Researcher: The target is a YpoC-like domain-containing protein from Salipaludibacillus, possibly just one domain of it: MTTVTVPQVFIMRPFYEINDKIMIDDTCEFLKDNHDSSYWFYEDILAYLQIETSATSPWLYPATSIQEFLDKWNNKGEVDLIKCFEKRDRAAAKPLMQQYTASYLQMMHWVKQKPLTHLVDDYKALTHELYAPVNLSERLSFVFNSIDHYHAFTTLRQLIEESEKKWAVYLS

The starting binder is a nanobody, numbered sequentially along its chain: EVQLVESGGGVVQPGGSLRLSCVASRITVSSTSMAWYRQTPGNQRDWLATIMRNGRTFYADSVKGRFTVSRDNAKNTVYLQMNSLRPEDTALYYCRDSTKGYWGQGTLVTVSS

Computed backbone of the complex, before any changes:
Amino acid sequence: MTTVTVPQVFIMRPFYEINDKIMIDDTCEFLKDNHDSSYWFYEDILAYLQIETSATSPWLYPATSIQEFLDKWNNKGEVDLIKCFEKRDRAAAKPLMQQYTASYLQMMHWVKQKPLTHLVDDYKALTHELYAPVNLSERLSFVFNSIDHYHAFTTLRQLIEESEKKWAVYLS
Amino acid sequence: EVQLVESGGGVVQPGGSLRLSCVASRITVSSTSMAWYRQTPGNQRDWLATIMRNGRTFYADSVKGRFTVSRDNAKNTVYLQMNSLRPEDTALYYCRDSTKGYWGQGTLVTVSS
């Protein structure tokens, strides 16, 4: 296993801070004990660093990657977040919100068959895409700044729901 | 035509174990997300577990720690290992290709004394 420093282009609240590190498994075997991946933008970071893996880049199959994201969200992520907020457990909600917000941003780039490369400027530019939900930049900024707040969760829910329809059209 | 064929269901006592298999044809189990669901009469199918293309797994709270999803790419087969079975686990169990939406025919599990 190799540890790398997260590149500066991926440093943005509520995700990475300067000098944060991630672990890379260079083997053909993915991390066995990392079932709920804690590394935001992992595939995009590897591509940025030009680190080859045995796995096919997920943006080469955007429809499959988006459906995996939607299934994980619908079956687990949304359900768990509802439970967290019903219990008023913002501390438990925060890592889930970070993970699914990061995954949503990945899908917004992977739908164009490209990795995410620059976190801060790239999300603002997304508002110009044909598949962008209305007011995307402002809604994402709100989610980032209020990551553990219930209304950030409802905003993320709405963004995913709207984007599912737009992605289906864009990929057809 | 994609086919998903479940097997391994049966009658088992509470606390027992079963392993279900889902053999796929005309689809490669490692190129898609594969999931297990279960259904009791008159109810919707409940999601239980998923194995993603990259091998990561996630579980419904009701089965986490008792059930394990895995796959054998050489046999093009997905498994559900069910331990510490309870009477409320009695159901028809389905495997599904979550990305394309194909369903198997189901295999019955009965947990009874």

Where do they meet?

Modeller: On a largely helical, highly charged surface of the target that includes Thr64, Ser65, Gln67, Glu68, Asp71, Lys72, Asn75, Lys76, Asp80 and Lys83. Loop residues such as Asp33, His35 and Asp36 border it. All structures and binding effects here are computed predictions rather than laboratory measurements.

Researcher: The first trial is T99Y, in CDR3. Is it a better binder, a worse one, or equivalent?

Modeller: A worse binder, by prediction. The binder's Thr99 rests against the target's Thr64 and Gln67, whereas tyrosine only grazes Thr64. Neighbouring Ser98 gains a hydrogen bond to the target's Asp71, but that apparently doesn't offset the lost packing. The starting design remains the running best.

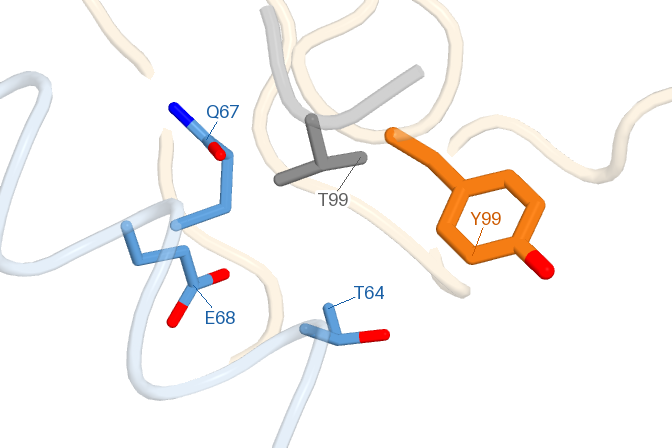
T99Y near the target's Thr64, Gln67 and Glu68, with the old side chain gray, the new one orange and target residues blue. Dashes in these pictures mark polar contacts in a single prediction; the discussion ignores those that don't recur across predictions.

Researcher: Does S31H+R56K strengthen binding?

Modeller: No, predicted binding gets far weaker. Ser31 in CDR1 lightly brushes the target's Thr64, and Arg56 in CDR2 lies against its Ser37. The variant has no reliable placement on the target. Histidine adds bulk, while lysine keeps the charge but loses arginine's flat end group; either could be responsible.

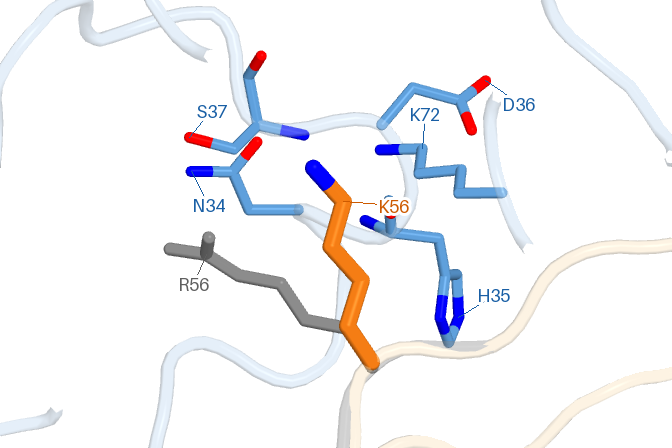
R56K overlaid on the earlier pose, near the target's His35, Asp36, Ser37 and Lys72.

Researcher: Should I expect S33D to boost binding?

Modeller: No, expect a steep decline. Ser33, in CDR1, sits against the target's Glu68, and with aspartate there the binding arrangement becomes uncertain. Putting one carboxylate beside another probably causes repulsion.

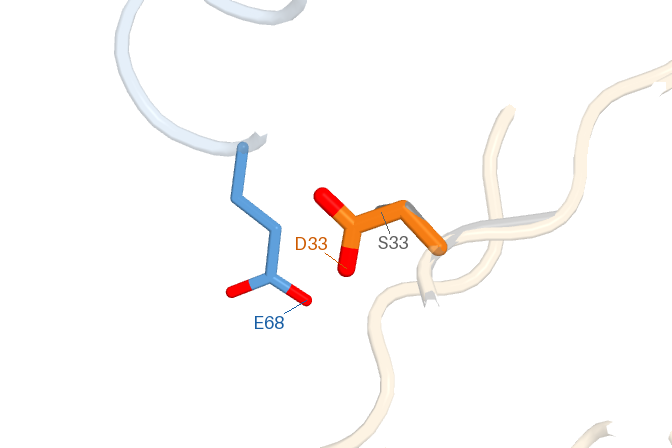
S33D overlaid on the earlier pose, beside the target's Glu68.

Researcher: Does S98A+T99I gain or lose affinity relative to the running best?

Modeller: It is predicted to lose a great deal. Ser98 skims the target's Gln67 and Asp71, while Thr99 leans on Thr64 and Gln67. The variant finds no convincing fit. Both mutations remove a hydroxyl from CDR3, which may suit this polar surface poorly, but their effects can't be separated.

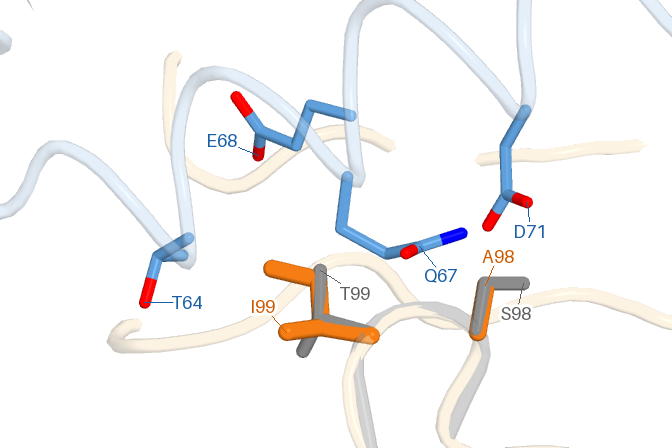
S98A+T99I overlaid on the earlier pose, near the target's Thr64, Gln67, Glu68 and Asp71.

Researcher: What's the likely effect of N54A+F58T, both in CDR2?

Modeller: Likely a large loss in binding, with no dependable structure for the complex. Asn54 has no lasting target contact, but Phe58 lies against the target's Lys72 and Lys76. Lysine's long hydrocarbon stem makes a good surface for a ring, and threonine may be too short to cover it. Asn54 could also matter for loop shape.

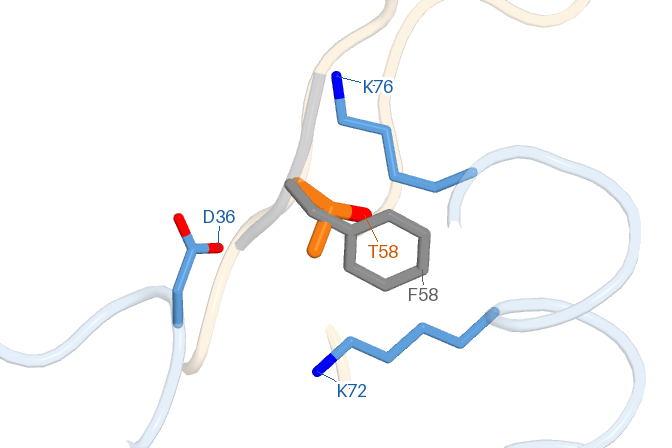
F58T overlaid on the earlier pose, near the target's Asp36, Lys72 and Lys76.

Researcher: How does M52R compare: better, worse or equivalent?

Modeller: Far worse in the prediction. Met52, in CDR2, nestles against the target's Glu68. Arginine might seem a natural partner for glutamate, yet the variant has no well-defined position. Perhaps this spot needs a nonpolar side chain, especially as the binder's Arg53 already pairs with that charge.

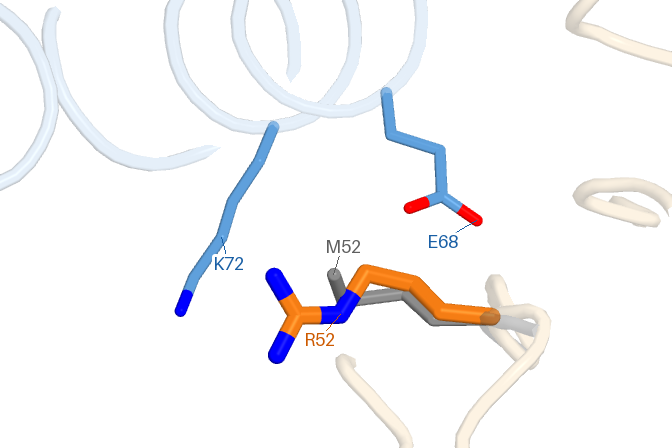
M52R overlaid on the earlier pose, near the target's Glu68 and Lys72.

Researcher: Does S33Y+R53D make the binder hold more tightly?

Modeller: No, modelled binding weakens greatly, and the docking becomes unreliable. Arg53, in CDR2, forms a salt bridge and a backbone hydrogen bond with the target's Glu68, hydrogen-bonds to Ser65 and rests on Thr64. Aspartate reverses its charge, while tyrosine may crowd Glu68 where the small Ser33 fits. Either could do the damage.

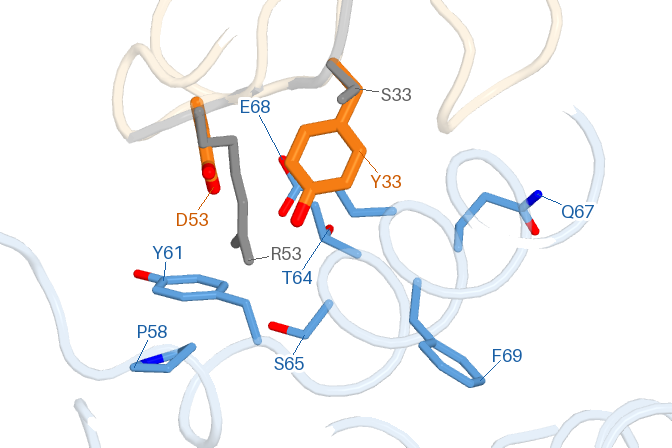
S33Y+R53D overlaid on the earlier pose, near the target's Tyr61, Thr64, Ser65 and Glu68.

Researcher: Should I expect a boost from R56Y+T99Y?

Modeller: Yes, a boost is likely. Where Arg56 meets the target's Ser37, Tyr56 settles against its Asp33 and Lys72. Tyr99 again only grazes Thr64, and Ser98 again gains its hydrogen bond to Asp71. Since T99Y alone is unfavourable, the gain probably comes from R56Y, which offers Lys72 a ring and removes a nearby positive charge. Both mutations are carried forward in the new running best.

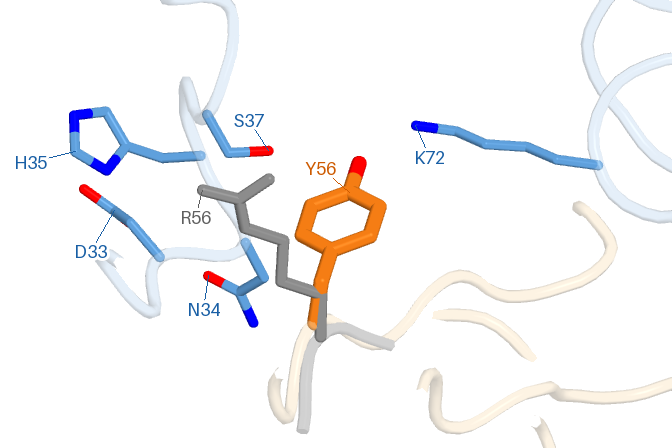
R56Y near the target's Asp33, His35, Ser37 and Lys72.

Researcher: Against that running best, does R96K+S98H gain or lose affinity?

Modeller: Predicted affinity falls sharply, and the binder has no trustworthy orientation. In CDR3, Ser98 hydrogen-bonds to the target's Asp71, and the larger histidine may be unable to keep that geometry. Arg96 has no consistent target contact, though it could support the loop, so neither mutation can be singled out.

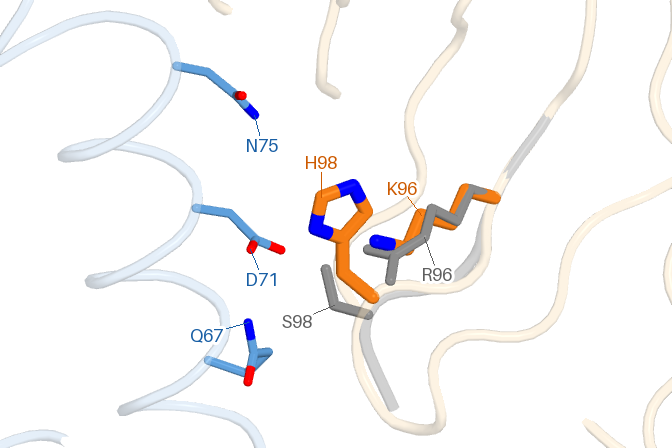
R96K+S98H overlaid on the earlier pose, near the target's Gln67, Asp71 and Asn75.

Researcher: What is R53Q likely to do?

Modeller: Likely a major loss in binding, leaving the complex unresolved. Arg53 engages the target's Thr64, Ser65 and Glu68. Glutamine can still form hydrogen bonds, but it is shorter and cannot make the salt bridge to Glu68. Polarity alone seems insufficient here.

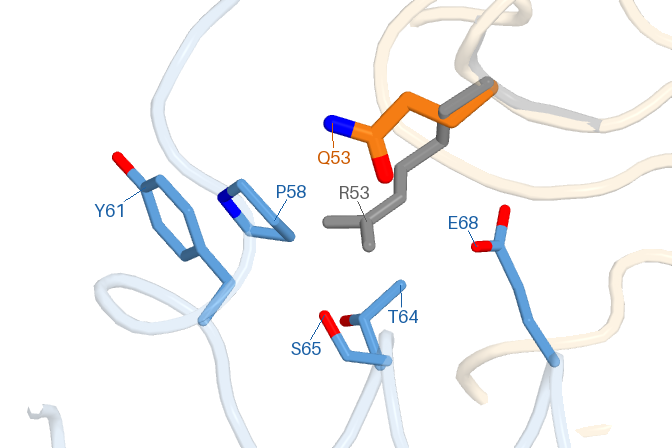
R53Q overlaid on the earlier pose, near the target's Thr64, Ser65 and Glu68.

Researcher: Is M52N better, worse or equivalent?

Modeller: Much worse, as computed. Asparagine replaces the methionine lying along the target's Glu68, and no clear binding mode emerges. With both a long charged residue and a short polar one faring badly, methionine's flexible, nonpolar packing looks like the useful feature.

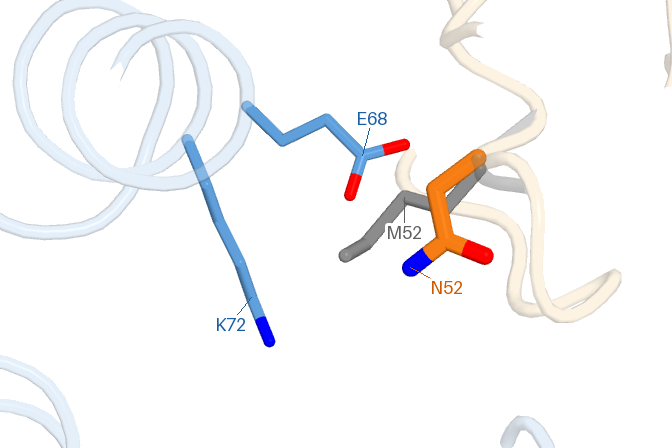
M52N overlaid on the earlier pose, near the target's Glu68 and Lys72.

Researcher: Does S33K strengthen the interaction?

Modeller: No, it is predicted to become far weaker. In the running best, Ser33 both touches the target's Glu68 and hydrogen-bonds to it. Lysine offers a complementary charge, yet the variant can't be placed with any certainty. Neither charge helps at this position, which suggests that serine's small size and hydroxyl are what fit.

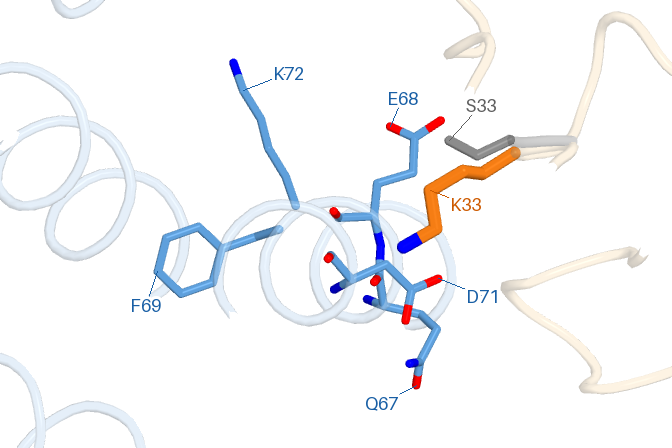
S33K overlaid on the earlier pose, near the target's Glu68, Asp71 and Lys72.

Researcher: Would you expect R53W to boost binding?

Modeller: No, expect a large decline, with no settled arrangement on the target. Tryptophan offers plenty of surface for the target's Thr64, but its rigid, neutral ring is unlikely to reproduce arginine's bonds to Ser65 and Glu68. Bulk appears to be no substitute for them.

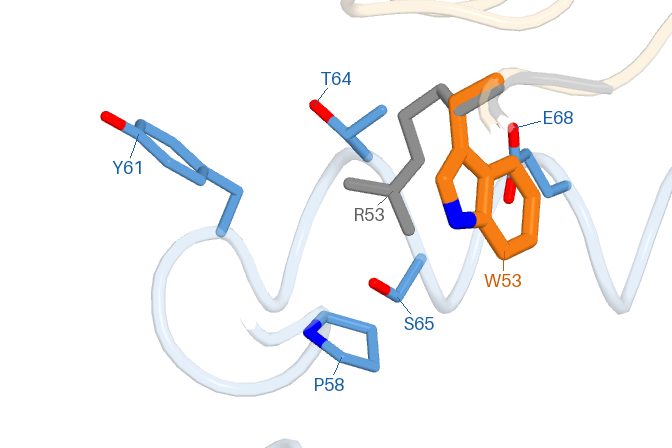
R53W overlaid on the earlier pose, near the target's Tyr61, Thr64, Ser65 and Glu68.

Researcher: Does the F58Y variant gain or lose affinity?

Modeller: It gains predicted affinity. Tyr58 keeps phenylalanine's packing against the target's Lys72 and Lys76 and adds a hydrogen bond to the backbone of Lys72. The binder's Tyr56 loses its contact with the target's Asp33, but the new bond apparently outweighs that. F58Y joins the running best.

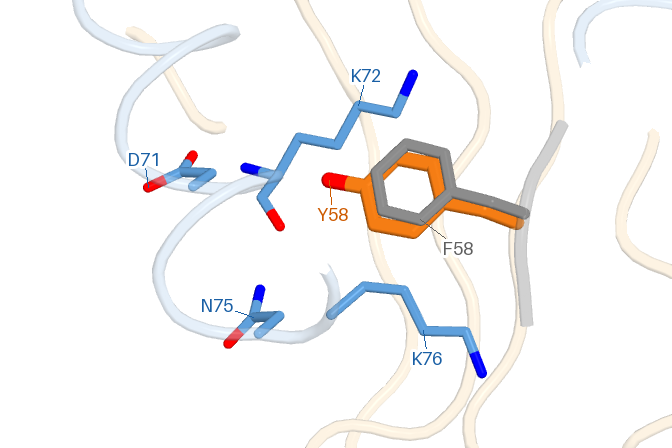
F58Y near the target's Asp71, Lys72, Asn75 and Lys76.

Researcher: What's the likely effect of R53E+N54R?

Modeller: Likely a severe loss in binding, and no credible fit. Glutamate replaces Arg53's salt bridge with a like charge facing the target's Glu68. Arginine at position 54, where asparagine has no regular target contact, doesn't rescue it. The pair can't be untangled, but the result agrees with the other Arg53 replacements.

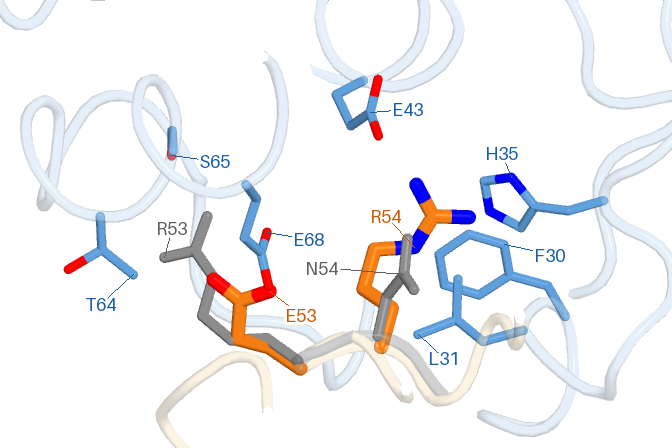
R53E+N54R overlaid on the earlier pose, near the target's His35, Thr64, Ser65 and Glu68.

Researcher: Which design comes out best overall?

Modeller: The one carrying R56Y+F58Y+T99Y, predicted to bind far better than the start and with a confidently modelled interface: EVQLVESGGGVVQPGGSLRLSCVASRITVSSTSMAWYRQTPGNQRDWLATIMRNGYTYYADSVKGRFTVSRDNAKNTVYLQMNSLRPEDTALYYCRDSYKGYWGQGTLVTVSS

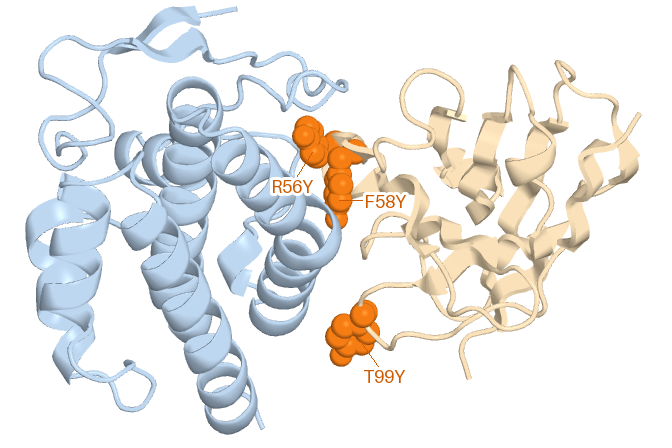
The whole final complex, with the target pale blue, the binder pale orange and side chains that differ from the start as orange spheres.

Researcher: So what does this target want from a binder?

Modeller: The predictions favour a close fit around the target's Glu68: a small hydroxyl from Ser33, nonpolar packing from Met52 and a salt bridge from Arg53, which also reaches Ser65.

Around the target's Lys72 and Lys76, they favour aromatic rings with hydroxyls. In the final design, Tyr58 covers both lysines and bonds to the Lys72 backbone, while Tyr56 rests against His35 and Lys72 and hydrogen-bonds to Asp36. The binder's Ser98 supplies a hydrogen bond to Asp71. Tyr99 is carried along, with no evidence that it helps by itself.

Further support comes from binder positions left untested: Trp47 lies against Asn75 and Lys76, Tyr59 makes a backbone hydrogen bond to Lys76, and Asp61 forms salt bridges with Lys76 and Lys83, despite sitting near the target's Asp80.

The predictions argue against charge or bulk at binder position 33, polar replacements for Met52, giving up Arg53 and, less certainly, removing the ring at 58 or replacing Ser98. Even beside an acidic target residue, a positive charge seems useful only where its side chain fits.